Researcher: The target is bacterial ribosome hibernation promoting factor: MRTDVIGRNIEVTDAIRQHAESKTSKLPKFYDKIQCVTVTLSKADHHKTGDFKVELVVDVEHHDDFVSHVAGPDLYAAIDEAVQKATRQLTEFKERLKQDHHRPGSR

The starting nanobody, numbered sequentially along its chain, is: QLQLVESGGGLVQAGGSMRLSCAASRNIASFIVGWHRQAPGKQRELVAKIRGDSTDYADSVKGRFTISRDNTKNTVYLQMNSLKVEDTAVYYCAARDLPYAERYWGQGTQVTVSS

Computed backbone of the complex, before any changes:
């Protein structure tokens, strides 16, 4: 699994990159067929008044991507929350796959 | 900011072949581009996707469908072989610009497979 960390109007420091990579590295625990995770970090406004935005795209095999959006004043907390949302999406997806295997008449 | 236009749909007999095209209004080489389909009364589902040279397929079409692209024409293709009646759906092209996570959709093209 690869994690790409991309900045828009924000410098992606080594500390930010390591934090994002560390948090996203836990995602395969919830669904293991992840091909790539893309973390996009931006500021909402060039006036430096505000929130960071974190967008997280989880590319999984044989299915459409999962996307999480978080905005907030703390970039590290926003990354953590985006990963929590992705974890929920992957857990729910894995649960749906189990239900599909139990359908009457399937296989 | 990005427009996607599908073409190539129509009526085809079961066992036949058809090629769909998705023309983009600008360069999409860095995008994830995919084909999705929606049959009547069903949810839209991924059919195939391409990122760079890497391709991936839904299990229901693997071995029958091939996604490819021509970056000189800003176009992505779906070659559909050994078509089945259950492949009948509206097919949509979708592209995601990974740096921005924004996804763009075409208007769709109808594919009808008759027995």
């Amino acid at each position: 699994m690869r994690t790409d960390v991309i900045g828009r109007n924000i410098e992606v420091t080594d500390a930010i990159r390591q934090h994002a990579e560390s948090k996203t590295s836990k995602l395969p625990k919830f669904y293991d067929k992840i091909q790539c995770v893309t973390v996009t970090l931006s500021k909402a406004d060039h006036h430096k008044t505000g929130d960071f935005k974190v967008e997280l795209v989880v590319d999984v095999e044989h299915h459409d991507d999962f996307v999480s959006h978080v905005a907030g004043p703390d970039l590290y907390a926003a990354i953590d929350e985006a990963v929590q949302k992705a974890t929920r999406q992957l857990t729910e997806f894995k649960e749906r796959l189990k239900q599909d295997h139990h359908r009457p008449g399937s296989r | 900011q990005l427009q996607l236009v599908e073409s190539g749909g129509g009526l085809v007999q079961a066992g036949g072949s058809m090629r769909l095209s998705c023309a983009a209004s600008r360069n999409i080489a860095s995008f994830i581009v995919g084909w999705h389909r929606q049959a009547p009364g069903k949810q839209r589902e991924l059919v195939a996707k391409i990122r760079g040279d890497s391709t991936d397929y839904a299990d229901s079409v693997k071995g029958r469908f091939t996604i490819s692209r021509d970056n000189t024409k800003n176009t992505v293709y779906l070659q559909m072989n050994s078509l089945k009646v259950e492949d009948t759906a509206v097919y949509y092209c979708a592209a995601r610009d990974l740096p921005y996570a924004e996804r763009y959709w075409g208007q769709g093209t109808q594919v009808t497979v008759s027995s």

Modeller: All structures and binding outcomes here are computer predictions, not measurements.

Researcher: What is the expected outcome of Arg51→Phe + Tyr57→Thr in the binder, relative to the starting design?

Modeller: Binding is likely to be severely impaired. In CDR2, Arg51 forms a salt bridge with target Asp59 and rests against Cys36, though it sits near the like charge of target Arg2. Binder Tyr57 hydrogen-bonds through its backbone to target His62. The variant has no reliable bound arrangement. Losing the salt bridge may outweigh any relief from repulsion, but the two replacements cannot be separated. The starting design remains the template, the best design so far, on which each step builds.

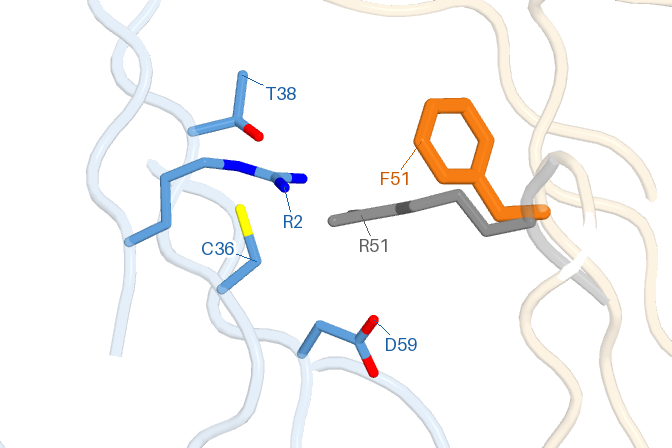
Arg51→Phe, overlaid on the earlier pose, with the old side chain gray, the new one orange, and target Arg2, Cys36, Thr38 and Asp59 blue. Each close-up shows one of several predicted models, with close polar atoms joined by dashes; the discussion ignores those that don't recur across predictions.

Researcher: Should I prioritize Leu98→Phe when choosing which binders to make?

Modeller: Not on this template, where predicted binding falls sharply. Leu98, in CDR3, makes a backbone hydrogen bond to target Thr40, and with phenylalanine the binder cannot be placed with confidence. Perhaps the loop as it stands cannot seat a rigid ring while holding that bond. The template is unchanged.

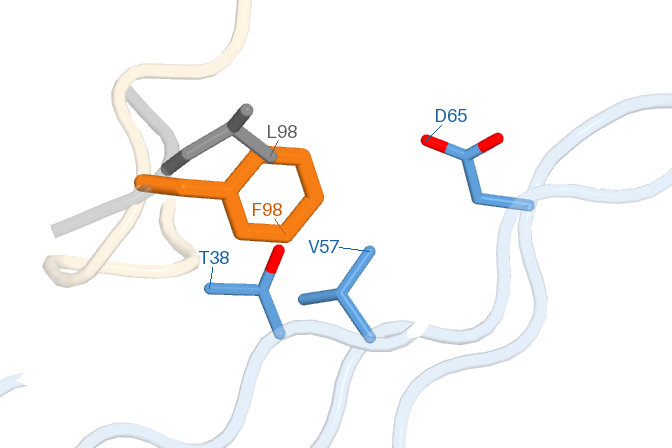
Leu98→Phe, overlaid on the earlier pose, beside target Thr38, Val57 and Asp65.

Researcher: Is complex formation favoured or disfavoured by Leu98→Ser + Ala101→Met?

Modeller: Strongly disfavoured, by prediction. In the template, Leu98 bonds to target Thr40 and Ala101, also in CDR3, lies against target Glu55. No convincing complex emerges for the variant. Serine removes hydrophobic bulk at one site while methionine could crowd the other, and either might be responsible. Neither is kept.

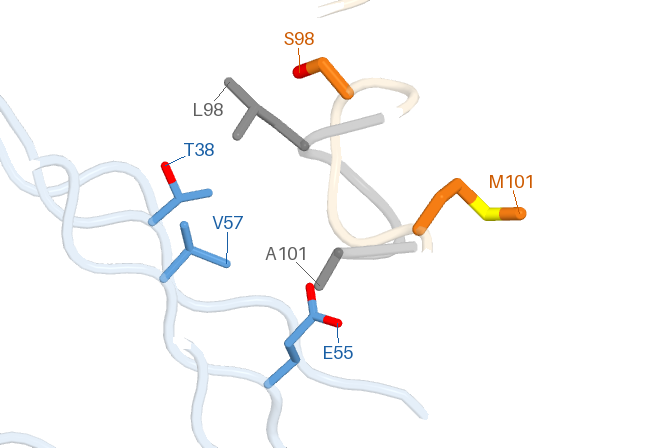
Leu98→Ser + Ala101→Met near target Thr38, Glu55 and Val57.

Researcher: Assess whether Ala101→Thr damages binding.

Modeller: It does; modelled binding suffers. Threonine still touches target Glu55, as alanine does, but binder Arg96 loses its contact with target Val57. A branched side chain may take enough extra room to disturb its neighbours in the loop. Alanine stays.

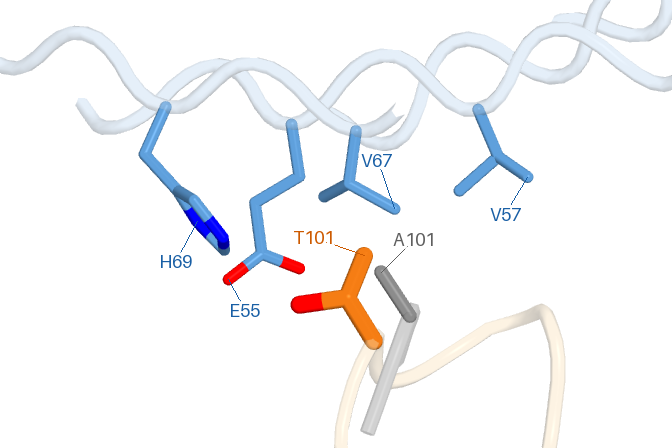
Ala101→Thr among target Glu55, Val57, Val67 and His69.

Researcher: What is expected of Ile32→Lys relative to the template?

Modeller: Binding is likely improved. Ile32, in CDR1, only grazes target Asp59 and Asp65, whereas lysine forms salt bridges with both. Its long, positively charged side chain suits an acidic patch to which isoleucine offers little. That apparently outweighs two losses: the bridge from binder Lys49 to target Asp65, and the contact of binder Arg96 with target Val57. Lys32 enters the template.

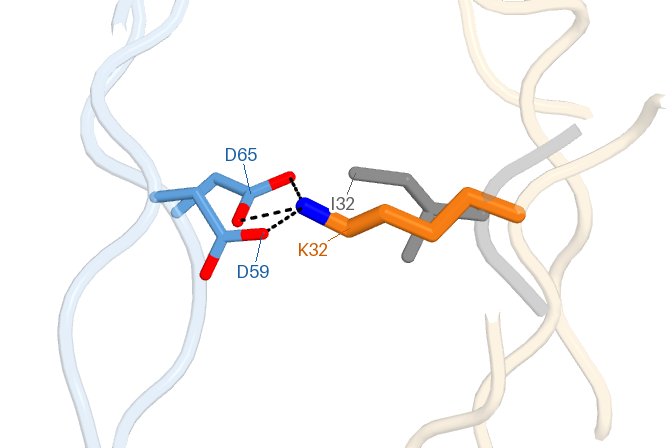
Ile32→Lys beside target Asp59 and Asp65.

Researcher: Should I prioritize Arg96→Ile + Leu98→Trp?

Modeller: No, deprioritize it; expected binding drops steeply. In this template's CDR3, Arg96 pairs with target Asp65 and Leu98 only brushes target Thr38. The variant finds no dependable position on the target. Removing a positive charge beside an acidic surface and inserting a very large ring are both plausible causes, and this step does not distinguish them. Both are dropped.

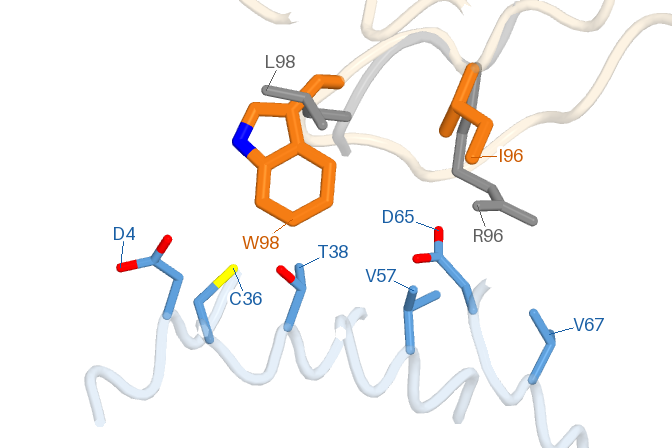
Arg96→Ile + Leu98→Trp with target Asp4, Cys36, Thr38, Val57, Asp65 and Val67.

Researcher: Does Lys49→Trp + Tyr57→Asn favour or disfavour the complex?

Modeller: It is predicted to disfavour it heavily. Lys49, in CDR2, bridges to target Asp59 and hydrogen-bonds to the backbone of target Val60 and His63, while the backbone of binder Tyr57 bonds to target His62. The variant's placement is too uncertain to read contacts from. Tryptophan cannot reproduce the bonding of lysine's compact charged tip, which makes it the likelier cause, though asparagine may contribute. The template stands.

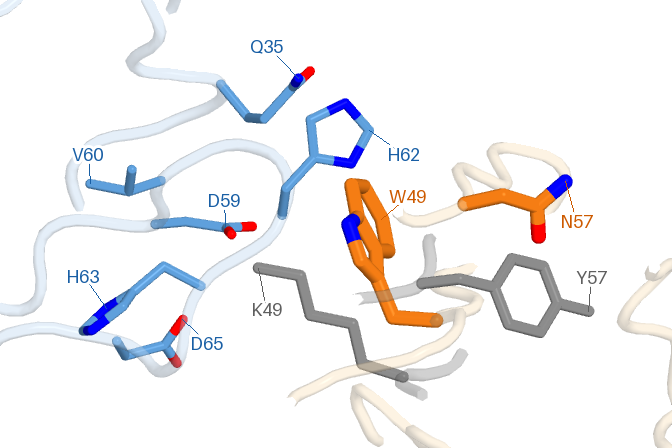
Lys49→Trp + Tyr57→Asn near target Asp59, Val60, His62, His63 and Asp65.

Researcher: Assess whether Lys32→Ile + Pro99→Ala damages binding.

Modeller: It does; computed binding weakens. Isoleucine gives up the bridges to target Asp59 and Asp65. In CDR3, Pro99 leans on target Ile6 and makes a backbone hydrogen bond to Thr40, while alanine scarcely reaches either. Some starting contacts return, including binder Lys49 with target Asp65, but evidently do not compensate. Since this step also undoes the earlier gain at position 32, alanine's own cost is unclear. Lys32 and Pro99 stay.

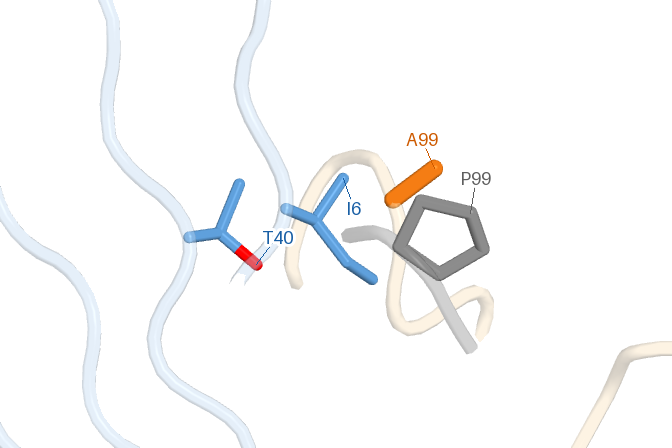
Pro99→Ala beside target Ile6 and Thr40.

Researcher: Report the expected outcome of Lys49→Arg + Tyr100→Asn.

Modeller: Binding is likely far poorer than the template's. There, Lys49 ties together target Asp59 and the adjoining backbone, and Tyr100 in CDR3 lies against target Arg8. The variant yields no trustworthy complex. Arginine keeps the charge, but its broader tip may not fit the same site, and asparagine removes an aromatic surface. Either could explain the result, and neither is carried forward.

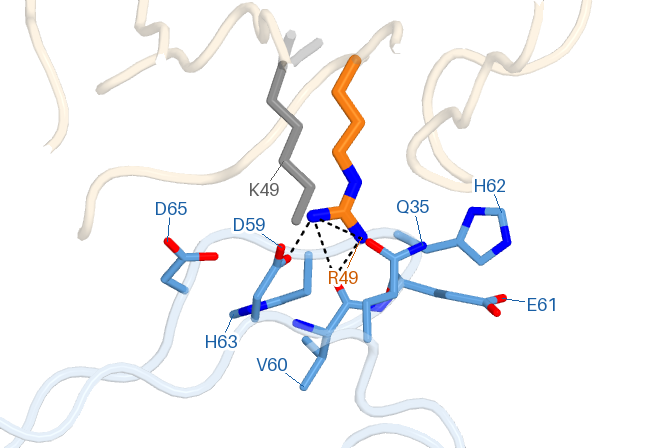
Lys49→Arg with target Gln35, Asp59 through His63, and Asp65.

Researcher: Does Pro99→Leu deserve priority?

Modeller: Yes; predicted binding rises. Position 99 trades its contacts with target Ile6 and Thr40 for packing against target Arg8 and a backbone hydrogen bond to it. Replacing proline frees the backbone and supplies an amide hydrogen, which may let CDR3 settle along that target strand. Elsewhere, binder Arg51 gains a hydrogen bond to target Thr38, and target Asp65 pairs with binder Lys49 in place of Arg96, so the benefit may be spread across the interface. Leu99 joins Lys32 in the template.

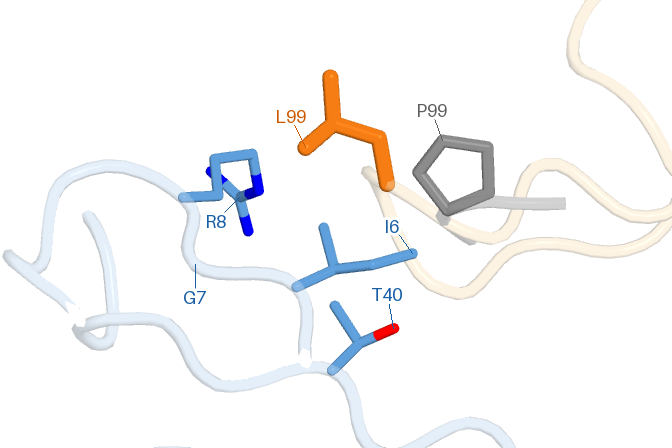
Pro99→Leu alongside target Ile6, Gly7, Arg8 and Thr40.

Researcher: On this template, is complex formation favoured or disfavoured by Leu98→Phe?

Modeller: Disfavoured, in the prediction. Leu98 now nestles against target Thr38 and Val57 and bonds through its backbone to Thr40. Phenylalanine gives up those contacts and lies against target Ile6 instead, and the bond from binder Arg51 to target Thr38 also goes. The ring seems to move the loop out of its seat. Leu98 stays.

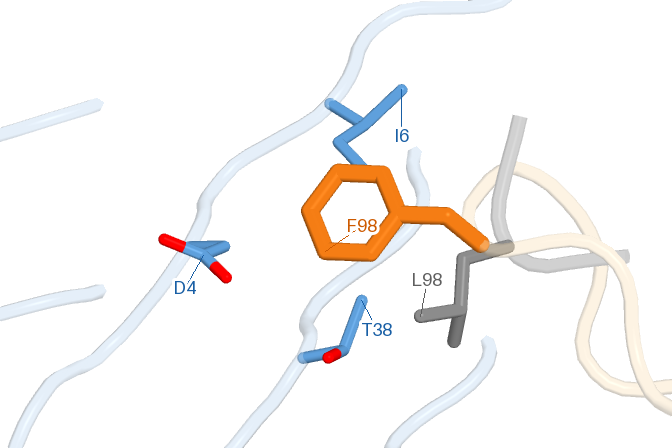
Leu98→Phe, with the old binder overlaid on the new pose, near target Asp4, Ile6 and Thr38.

Researcher: Does Tyr100→Phe damage binding?

Modeller: It doesn't; modelled binding is about the same. Both rings rest against target Arg8, which suggests that tyrosine's hydroxyl adds little here. With no clear gain, the template keeps Tyr100.

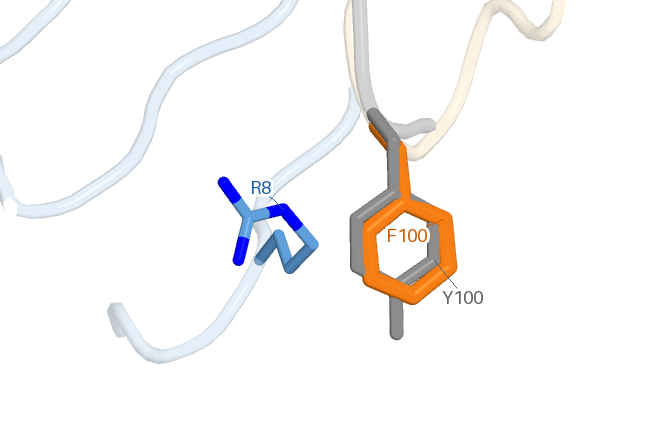
Tyr100→Phe beside target Arg8.

Researcher: What is the expected outcome of Lys32→Ile alone?

Modeller: Binding is likely impaired. Both salt bridges from position 32 disappear, leaving only a glancing contact with target Asp65. Binder Arg96 switches from target Glu55 to Asp65 and leaves Val67, which apparently does not make up the loss. This single replacement supports the value of a positive charge at position 32, and lysine is retained.

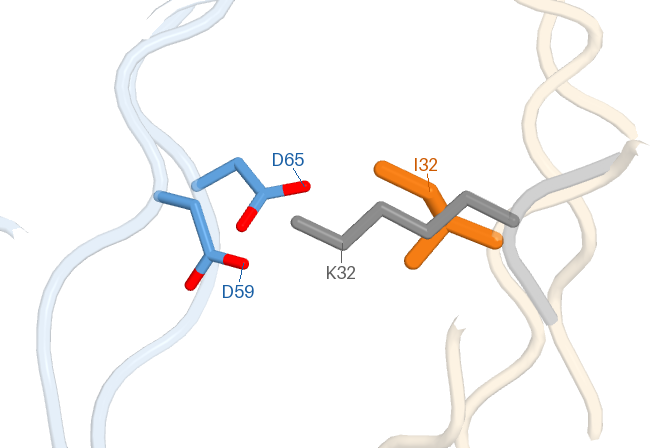
Lys32→Ile beside target Asp59 and Asp65.

Researcher: Should I prioritize Val33→Met?

Modeller: There is no particular reason to; predicted binding is essentially unchanged. Although this CDR1 position adjoins Lys32, neither valine nor methionine makes a lasting contact with the target. Binder Arg96 again swaps target Glu55 for Asp65, this time with no evident net cost. Val33 stays.

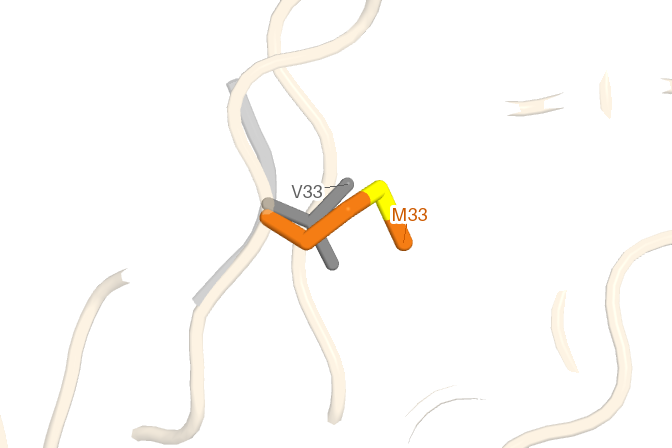
Val33→Met, with no target residue close enough to be drawn.

Researcher: Is the complex favoured or disfavoured by Tyr100→Val?

Modeller: Disfavoured, as modelled. Valine still touches target Arg8, but binder Leu99 loses its backbone bond to that residue, and binder Arg96 loses contact with target Val67. A flat ring may support the loop against arginine better than a short, branched side chain does, which would also explain why phenylalanine is tolerated. Valine is not kept.

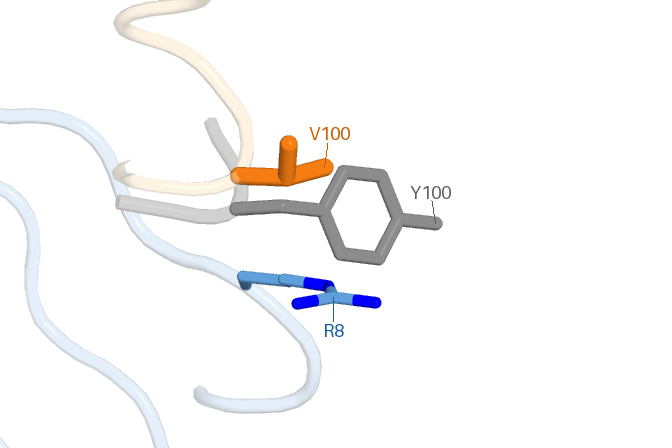
Tyr100→Val beside target Arg8.

Researcher: Assess whether Lys32→Glu damages binding.

Modeller: It does; expected binding suffers badly. Where lysine pairs with target Asp59 and Asp65, glutamate would bring another negative charge, and no credible bound structure results. Electrostatics fits the whole series at this position: positive lysine fares best, neutral isoleucine worse, and negative glutamate far worse. Lys32 remains.

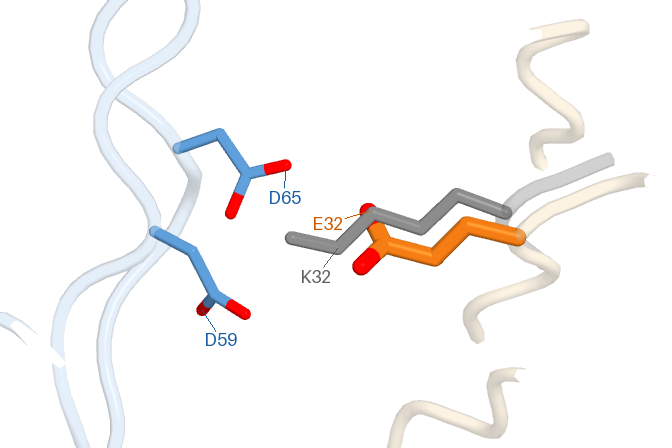
Lys32→Glu beside target Asp59 and Asp65.

Researcher: How is Asp56→Thr expected to compare with the template?

Modeller: Binding is likely impaired. Asp56, in CDR2, sits against target His62 and hydrogen-bonds to both its backbone and its side chain. Threonine keeps only the bond to the backbone. A carboxylate offers two accepting oxygens, and a single hydroxyl probably cannot hold the histidine in the same way. Asp56 stays.

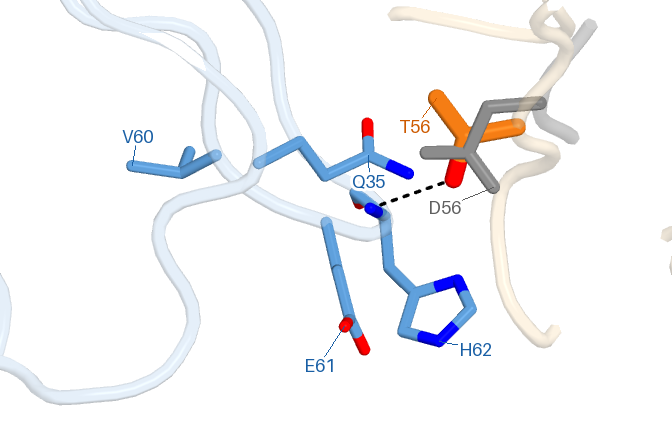
Asp56→Thr near target Gln35, Val60, Glu61 and His62.

Researcher: Should Leu99→Lys + Tyr100→Asp be a priority?

Modeller: No; computed binding falls. Asp100 does gain a salt bridge with target Arg8, but the ring's packing is gone, and Lys99 only skims target Ile6 and Arg8, without leucine's backbone bond. Binder Leu98 also slips off target Thr38. A new charge pair seems a poor exchange for that close fit, and lysine may be unwelcome beside arginine, though the two effects are not separated. The template is unchanged.

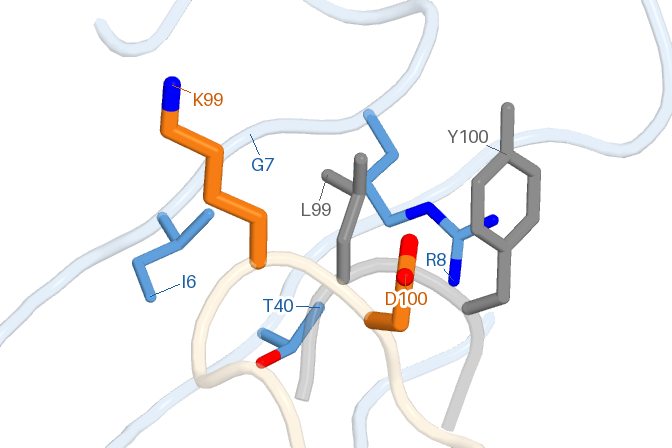
Leu99→Lys + Tyr100→Asp along target Ile6, Gly7, Arg8 and Thr40.

Researcher: Is complex formation favoured or disfavoured by Leu98→Phe + Tyr100→Phe?

Modeller: Favoured, by prediction. Phe98 now keeps leucine's seat against target Thr38 and Val57, along with the backbone bond to Thr40, while Phe100 stays on target Arg8. Binder Arg96 gains a bridge to target Asp65 as binder Lys49 loses its own.

On this same template, Phe98 alone is worse and Phe100 alone is neutral, so the gain belongs to the combination. Removing the hydroxyl at position 100 may let the loop accommodate the larger ring at 98, but the contacts do not show how. Both replacements are kept.

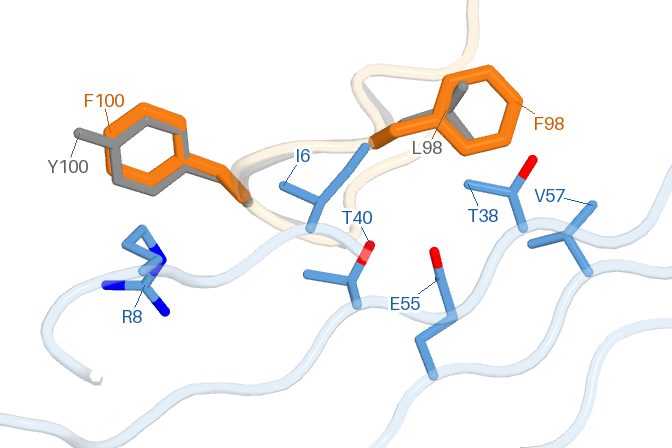
Leu98→Phe + Tyr100→Phe with target Ile6, Arg8, Thr38, Thr40, Glu55 and Val57.

Researcher: Which design is best overall?

Modeller: The one carrying Ile32→Lys + Leu98→Phe + Pro99→Leu + Tyr100→Phe. It is predicted to bind far better than the starting design, with a confidently modelled interface. Its sequence is: QLQLVESGGGLVQAGGSMRLSCAASRNIASFKVGWHRQAPGKQRELVAKIRGDSTDYADSVKGRFTISRDNTKNTVYLQMNSLKVEDTAVYYCAARDFLFAERYWGQGTQVTVSS

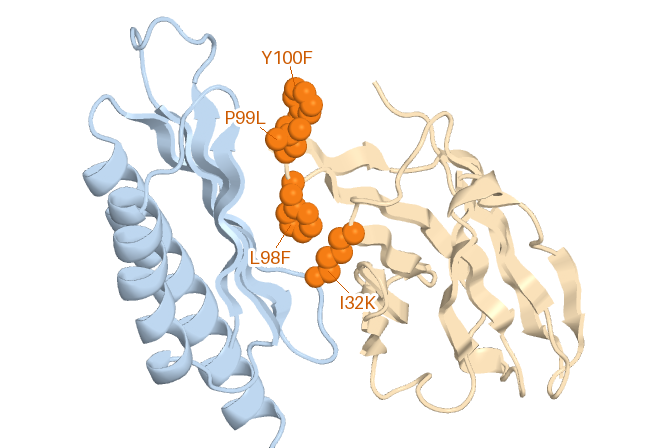
The whole final complex, with the target pale blue, the binder pale orange, and the side chains that differ from the start as orange spheres.

Researcher: What does this target want from a binder?

Modeller: The predictions favour positive side chains facing its acidic surface. Binder Lys32 bridges target Asp59 and Asp65 and has the most direct support. Binder Lys49 engages target Asp59 and the nearby backbone, binder Arg96 pairs with target Glu55 and Asp65, and binder Arg51 with target Asp4. Variants lacking any of those three fare very poorly, though each also carries a second replacement.

At the target's His62 to Asp64 loop, the predictions prefer aspartate to threonine at binder position 56, where it grips His62. Binder His36, Leu46 and Arg103 also meet that loop, but their importance is untested.

Along the target's strands, they favour a closely fitted, hydrophobic stretch of CDR3: Leu99 and an aromatic residue at 100 against target Arg8, and small Ala101 against target Glu55. Position 98, over target Thr38 and Val57, accepts leucine and does better with phenylalanine only when Phe100 accompanies it.

The predictions argue against a negative charge at position 32, extra bulk at 101, and giving up the ring at 100, even for a salt bridge.